Reading the interface of a nanobody designed against a DUF3562 protein

The starting design is a nanobody (VHH) of 123 residues that sits against helices of a DUF3562 domain-containing protein, mainly through CDR2 and CDR3. The structures here, and every effect on binding I describe, are computer predictions and not bench measurements. Numbering runs sequentially along each chain, without an antibody scheme.

The target sequence: MADRAREDEAIHGVVERLTDDLSATRSPAEVEAAVAKAHASFTGRPVREFVPVLVERKARALLSDSRAGQ

The starting nanobody: QVQLVESGGGLAQAGGSLRLSCAASGRTDNIVSSAWFRQPPGKEREFVAAGYRLLPVSYYADSVKGRFTISRDNAKNTVYLQMNSLKPEDTAVYYCAAARRVARRNEEEYEYWGQGTQVTVSS

Structure prediction before any mutation:
């Protein structure tokens, strides 16, 4: 219970950070969607400690590919 | 460009329940954050609850934790505040607020505001 709340708070921080970092090229709504998608891809992981770090990395990749990949 | 309209306010008895609705119209697909604030009689407006279009996290003022729940129906562009176990100190004008980026407890973070709905809880 407390671990889920801590994870959710960390994911909120990821969205805040990426929104600021990518503000020149991505809307806040696009950032939220990418982070939510990345977060959902880790739902099945039994060990949750590093999920926020993995989510940030995956969300950055999603946001780069969707614009740069054409 | 976004309009917010609250409904569902009114009179309740202590221990009762009310459900507030906040219908959004306009360019709502850019809204990321939604919140409820309230202004008790003679007091400053204060934070009640916040939630997000896609993120599973919610924030609550300590005074309402366990009694109030924020939720959202994205298909209807509507945010709800379920208020259970109401107390006379919950009497206030309740405001819906929204922002195009993640926002938390500070009202300055919110860009769009409804006009408010009165909630009155009698003992």
């Amino acid at each position: 219970m407390a671990d889920r709340a801590r994870e959710d708070e960390a994911i909120h921080g990821v969205v805040e950070r990426l929104t600021d970092d990518l503000s020149a090229t991505r809307s806040p709504a696009e950032v939220e969607a990418a982070v939510a998608k990345a977060h959902a891809s880790f739902t099945g992981r039994p060990v949750r400690e590093f999920v926020p770090v993995l989510v940030e990395r995956k969300a950055r990749a999603l946001l780069s590919d969707s614009r740069a990949g054409q | 460009q976004v309009q917010l309209v609250e409904s569902g306010g009114g009179l309740a008895q202590a221990g009762g329940s009310l459900r507030l609705s906040c219908a959004a119209s306009g360019r709502t697909d850019n809204i990321v954050s939604s919140a409820w604030f309230r202004q008790p009689p003679g007091k400053e407006r204060e934070f009640v609850a916040a939630g997000y279009r896609l993120l599973p996290v919610s924030y609550y003022a300590d005074s309402v934790k366990g009694r109030f729940t924020i939720s959202r129906d994205n298909a209807k562009n509507t945010v709800y505040l379920q208020m259970n176990s109401l107390k006379p100190e919950d009497t206030a004008v309740y405001y819906c607020a929204a922002a195009r980026r993640v926002a938390r407890r500070n009202e300055e973070e919110y860009e769009y505001w409804g006009q408010g709905t009165q909630v009155t809880v009698s003992s």

The binder's CDR2 stretches from target D8, E9 and H12 across to target E32, A33 and A36. In CDR3, binder R101 forms a salt bridge with target D20, and binder R104 does so with target E9 and E16. Substitutions are always in the binder, and each variant is built on and compared with the working design, meaning the best so far.

The first variant combines Y52->W and L54->I in CDR2. Y52 hydrogen-bonds to target H12 and rests against it, while L54 touches target E32, A33 and A36. The pair is predicted to weaken binding greatly. W52 contacts target H12 and V15 without the hydrogen bond, I54 misses target A36, and binder R53 loses its salt bridge to target E32. The bulkier ring may fit poorly, but either substitution could be responsible.

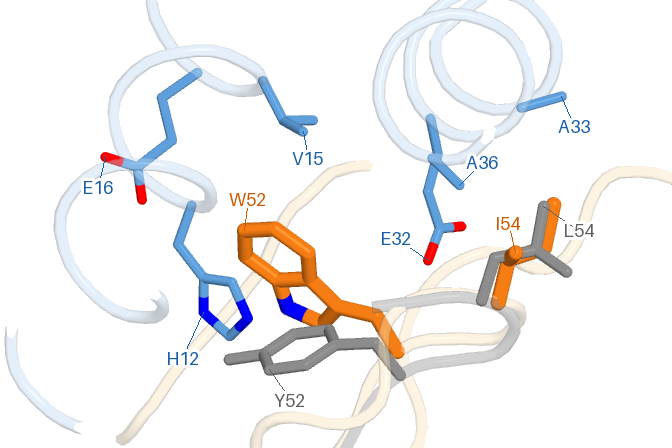
Y52->W and L54->I near target H12, V15, E32, A33 and A36, with old side chains gray, new ones orange and target residues blue. The close-ups each come from a single predicted structure, whose polar contacts are dashed; some don't hold up in repeat predictions, and the text doesn't count them.

L54->Y on its own puts an aromatic ring where leucine lies against target E32, A33 and A36. Here's the takeaway: predicted binding deteriorates. Y54 keeps the backbone hydrogen bond to target E32 but misses target A36, and binder L55 comes off target H12. Possibly tyrosine sits awkwardly on this alanine-rich surface.

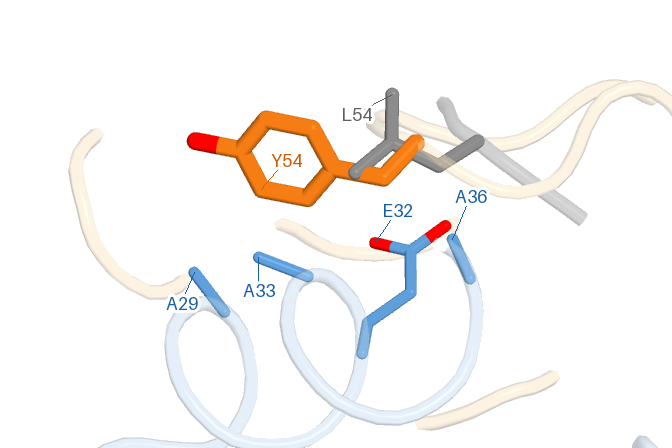
L54->Y beside target A29, E32, A33 and A36.

Next come V32->Y in CDR1 and R53->L in CDR2. V32 nestles against target P28, A29 and E32, and R53 bonds to target E32 and the backbone of target A29. The model estimates that the pair sharply diminishes binding. It finds no reliable docking arrangement, so crowding by the tyrosine is only a guess.

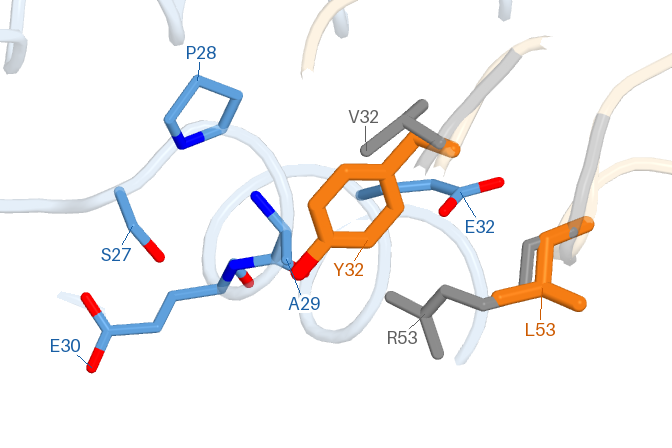
V32->Y and R53->L laid onto the earlier design's pose, near target P28, A29 and E32.

Another variant pairs V57->E in CDR2 with R100->K in CDR3. V57 lies against target D8 and H12, while R100 just grazes target P28 and A29. With these substitutions, predicted affinity falls steeply. The binder's placement becomes uncertain. I suspect repulsion between the new glutamate and target D8 and E9, though it isn't tested alone.

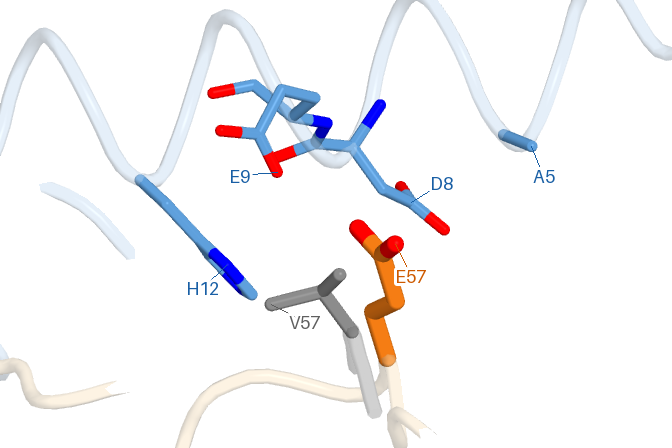
V57->E beside target A5, D8, E9 and H12.

L54->F and Y59->F put in two CDR2 phenylalanines. L54 touches target E32, A33 and A36, and Y59 contacts target H12 and hydrogen-bonds to target E9. The pair is expected to leave binding about unchanged, and it isn't kept. F59 trades the hydrogen bond for contact with target D8, and binder L55 gains target I11 and V35, so gains may offset losses. F54 also misses target A36, so that loss alone can't explain the other results at 54.

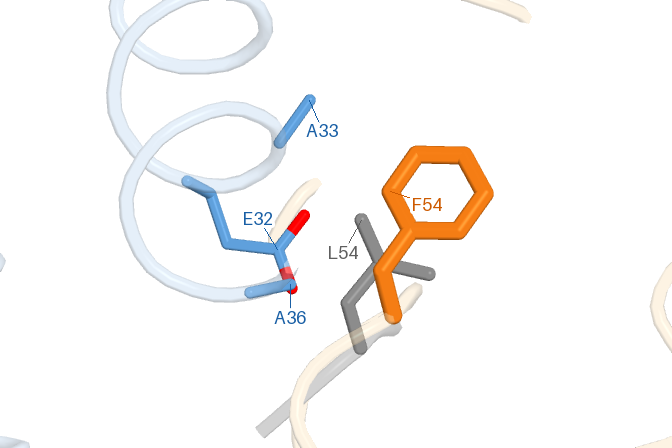
L54->F beside target E32, A33 and A36.

Y52->M and L55->K replace the tyrosine bonded to target H12 and the CDR2 leucine touching target H12, V15 and E32. The takeaway is that modelled binding deteriorates badly. No dependable pose emerges. Losing the ring and putting a charge against a partly hydrophobic surface could both contribute.

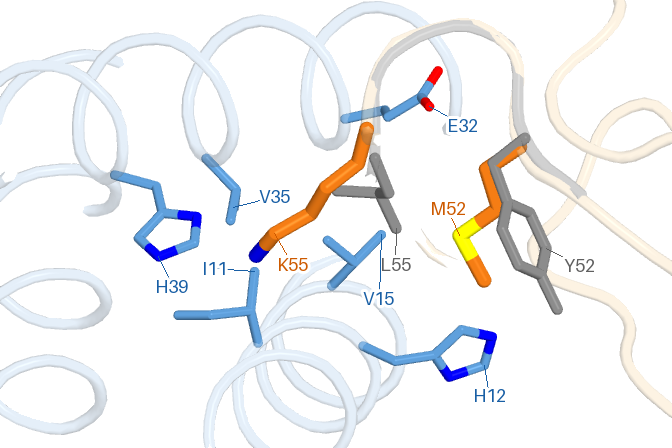
Y52->M and L55->K laid onto the earlier design's pose, near target I11, H12, V15, E32 and V35.

V57->I adds one carbon to the side chain touching target D8 and H12. The model estimates that this boosts binding, and it becomes the working design. I57 contacts target D8 and I11, and binder L55 gains target I11, V35 and A36. Binder R53 gives up its salt bridge to target E32, which suggests that better hydrophobic packing between the helices outweighs that charge pair.

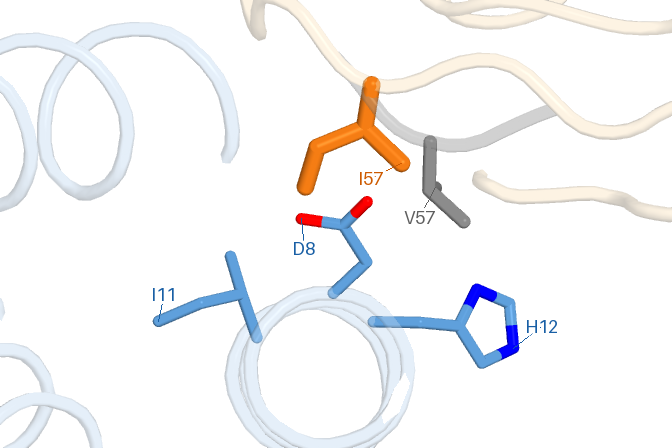
V57->I beside target D8, I11 and H12.

Y52->R swaps the tyrosine hydrogen-bonded to target H12 for a long, positive side chain. With it, computed affinity falls a long way. R52 keeps a bond to target H12 and adds a salt bridge to target E32, but binder residues 53, 54 and 55 all lose their backbone hydrogen bonds to that glutamate. The arginine seems to compete with its own loop for the carboxylate.

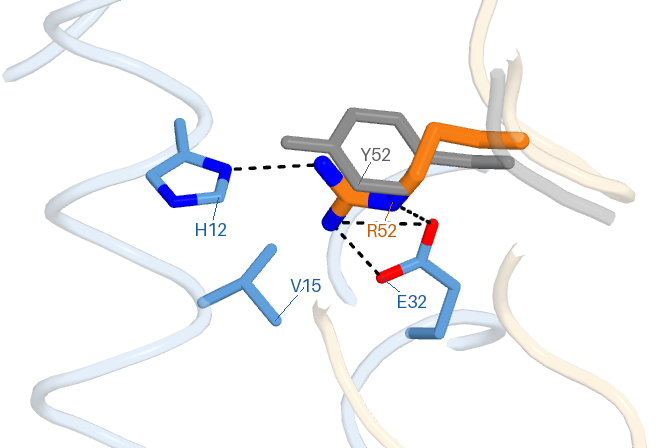
Y52->R among target H12, V15 and E32.

R53->E and R100->F remove two positive charges. R53 now holds target E32 through its backbone, and R100 brushes target P28. The pair is predicted to weaken binding severely. The binder shifts, with E53 pairing with target K37 and F100 grazing target L62, while CDR3 loses packing on target P28 and H12. An acid so near target E32 may be pushing the loop elsewhere.

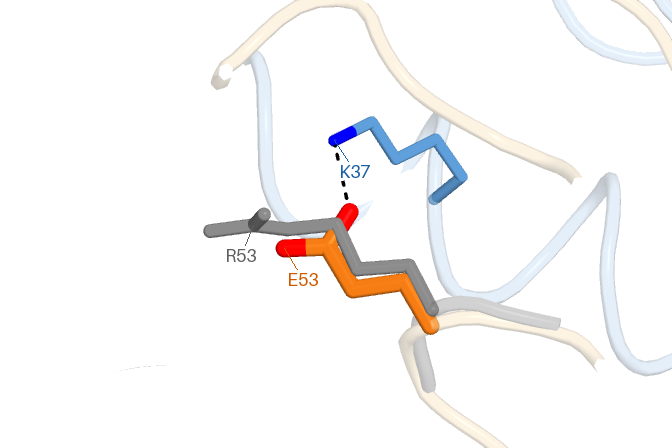
R53->E and target K37, with the old binder laid onto the new pose.

Next are S33->Q in CDR1, where serine has no consistent target contact, and R53->S, at the residue whose backbone bonds to target E32. Here the takeaway is that predicted binding improves, and both join the working design. Q33 still has no stable partner, S53 keeps the backbone bond, and binder Y52 now rests on target V15 and E32. The pair may help the tyrosine settle, but I can't divide the credit.

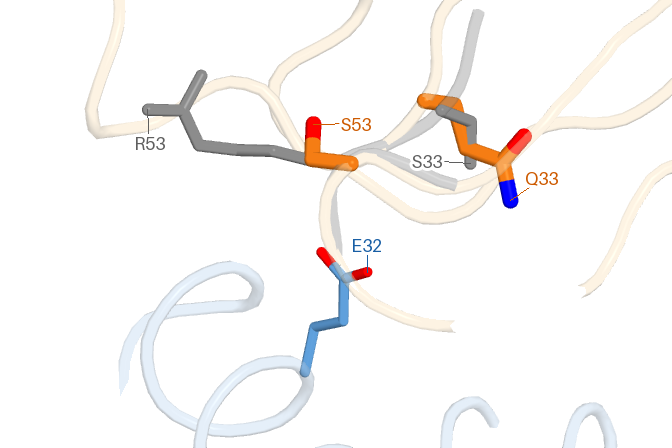
S33->Q and R53->S, with target E32.

Y52->T and R104->S shorten two side chains that hydrogen-bond to target H12. Y52 also touches target V15 and E32, and R104 forms a salt bridge with target E9. The model estimates that binding is greatly diminished. T52 bonds to target E32, and S104 makes no lasting contact. Binder Q33 picks up target H12 and binder R101 pairs with target D20, apparently too little to compensate.

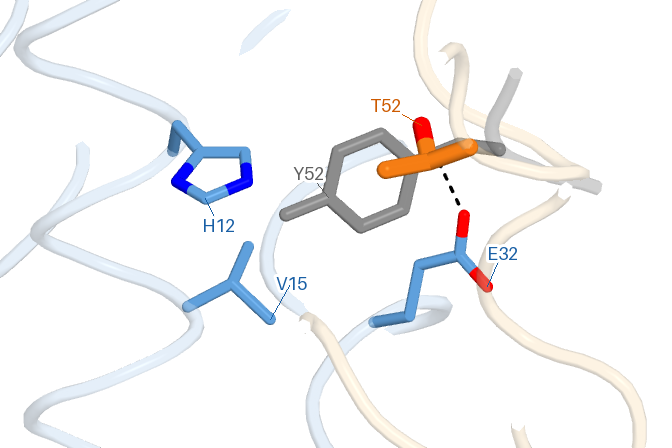
Y52->T among target H12, V15 and E32.

V32->A trims the valine on target P28, A29 and E32, while Y52->F removes the hydroxyl from the tyrosine bonded to target H12. With both, expected affinity drops sharply. F52 lies against target H12, V15 and E32 without the hydrogen bond, and A32 hardly reaches the target. Either the missing bond or the thinner CDR1 packing could account for it.

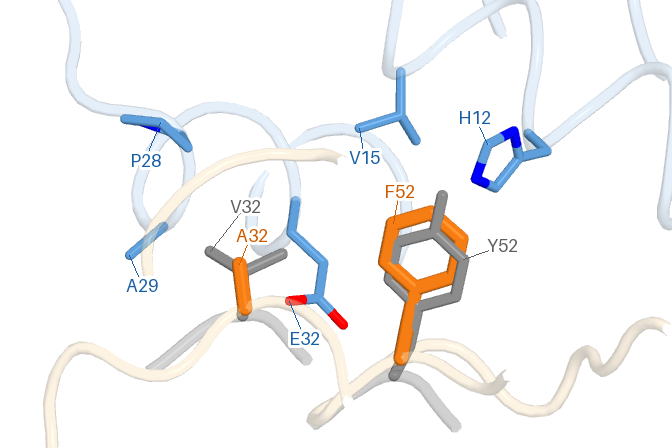
V32->A and Y52->F near target H12, V15, P28, A29 and E32.

Y52->L and R100->E change the tyrosine contacting target H12, V15 and E32 and the arginine skimming target P28. The pair is predicted to weaken binding. L52 touches only target H12, with no hydrogen bond, and E100 stays peripheral. The reduced contact at 52 is a plausible cause, though extra negative charge near an acidic target may matter too.

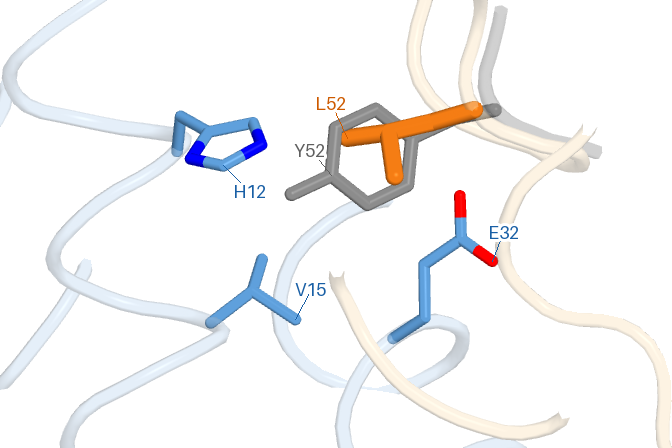
Y52->L among target H12, V15 and E32.

N30->W in CDR1 comes with V102->A in CDR3. N30 only grazes target A29, and V102 by now sits loosely over target H12, V15, E16 and T19. The takeaway for this pair is that modelled binding improves, so both enter the working design. A102 packs against target V15, and binder R101 regains its salt bridge with target D20. The smaller residue may let CDR3 sit closer. W30 still only brushes target A29, so the contacts don't show what it adds.

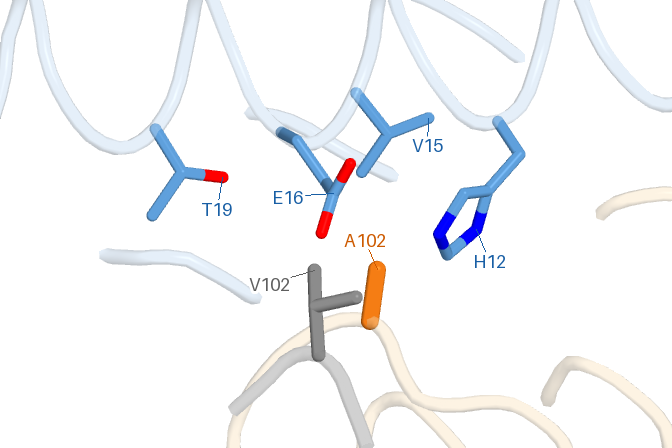
V102->A beside target H12, V15, E16 and T19.

I57->W enlarges the residue on target D8 and I11, and R101->K replaces the arginine touching target D20 and P28. The model estimates a large loss of binding. W57 reaches further, to target E7 and H39, but K101 holds nothing consistently, and binder Y52 and A102 both leave target V15. The indole may prop the interface open, or lysine may be a poor stand-in for arginine.

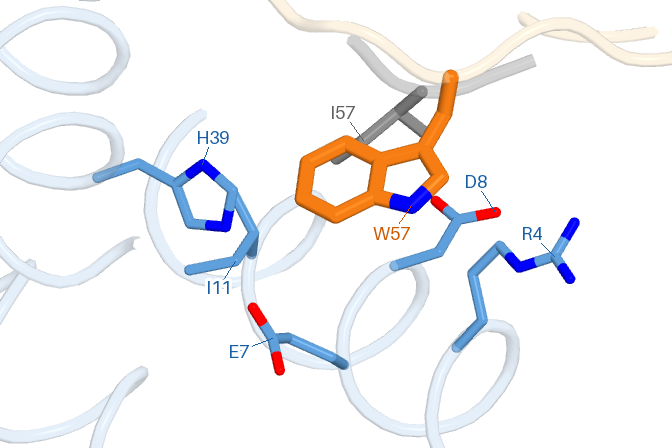
I57->W among target R4, E7, D8, I11 and H39.

L55->E and P56->K put charges into the CDR2 tip. L55 now lies among target I11, E32, V35, A36 and H39, while P56 touches target H39 and bonds through its backbone to target R4. With these, predicted affinity plunges. The model can't place the binder with confidence. Glutamate probably suits this largely hydrophobic pocket poorly, and losing proline may loosen the loop.

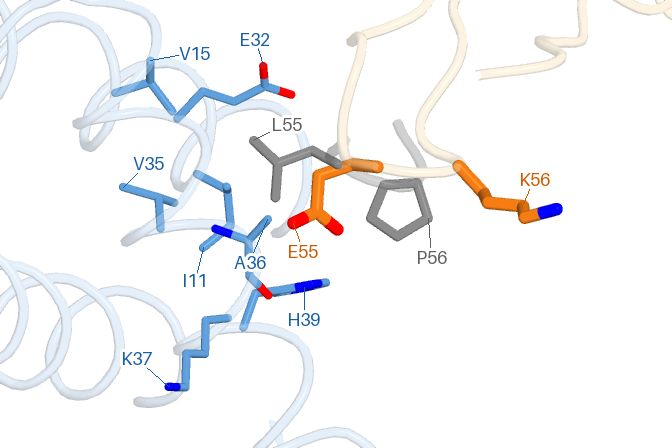
L55->E and P56->K laid onto the earlier design's pose, near target I11, E32, V35, A36 and H39.

W30->L is combined with Y52->R. W30 skims target A29, and Y52 bonds to target H12 while touching target V15 and E32. The pair is expected to weaken binding. L30 remains marginal. R52 again pairs with target E32 while the backbone bonds from binder residues 53 to 55 disappear, which supports the idea of competition for that carboxylate.

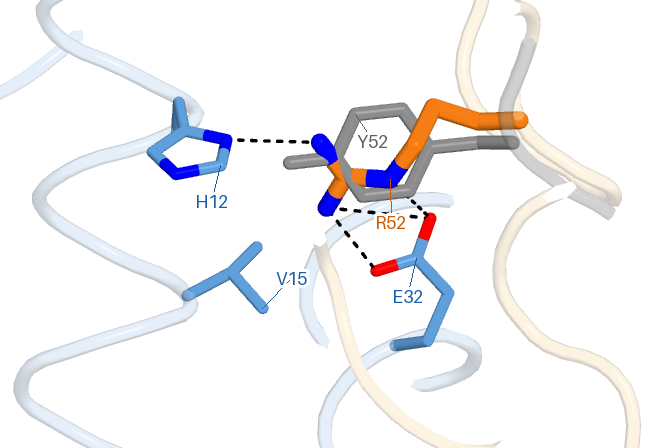
Y52->R in this later design, among target H12, V15 and E32.

L55->P alone changes the leucine that sits among target I11, V35, A36 and H39 and hydrogen-bonds through its backbone to target E32. The takeaway is that computed binding deteriorates drastically. No trustworthy pose results. Proline lacks both a backbone NH and leucine's reach, so it likely forfeits the bond and the packing together.

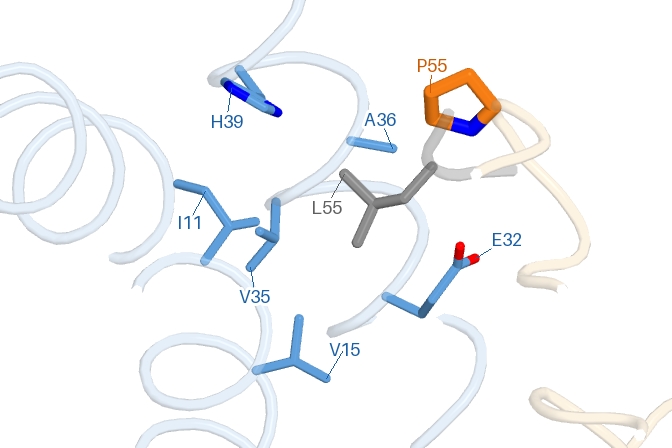
L55->P laid onto the earlier design's pose, near target I11, V15, E32, V35, A36 and H39.

The best design overall carries N30->W, S33->Q, R53->S, V57->I and V102->A. It is predicted to bind far better than the starting design, with a confidently modelled interface.

The final sequence: QVQLVESGGGLAQAGGSLRLSCAASGRTDWIVQSAWFRQPPGKEREFVAAGYSLLPISYYADSVKGRFTISRDNAKNTVYLQMNSLKPEDTAVYYCAAARRAARRNEEEYEYWGQGTQVTVSS

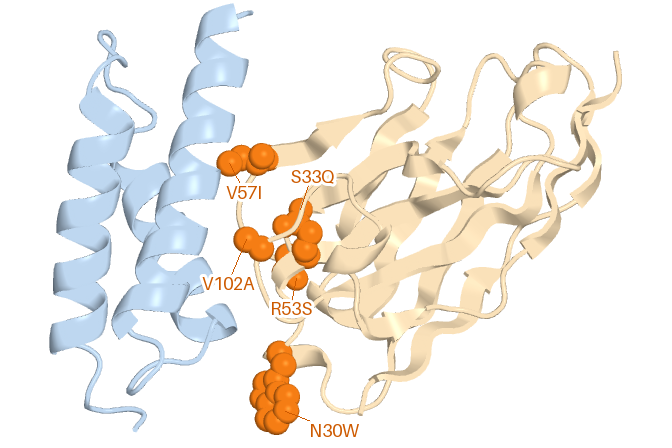
The whole final complex, with the target pale blue, the binder pale orange and side chains that differ from the start as orange spheres.

So what does this target want? The predictions favor a CDR2 whose backbone at 53 to 55 hydrogen-bonds to target E32, with leucine at 55 against target I11, V35, A36 and H39 and a medium hydrophobic residue, isoleucine here, at 57. They favor tyrosine at 52, which bonds to target H12 and covers target V15; every variant replacing it does worse, though mostly in company with another substitution. Serine suffices at 53, and nothing tried beats leucine at 54 or proline at 56.

Around that core, with evidence only from paired substitutions, they favor valine at 32 against target P28 and A29, a small residue at 102 over target V15, and arginines at 101 and 104 facing target D20 and E9. They argue against proline at 55 and an arginine at 52 that can take over target E32, and more tentatively against charges at 55 to 57, an acid at 53, tyrosine at 54 and tryptophan at 57.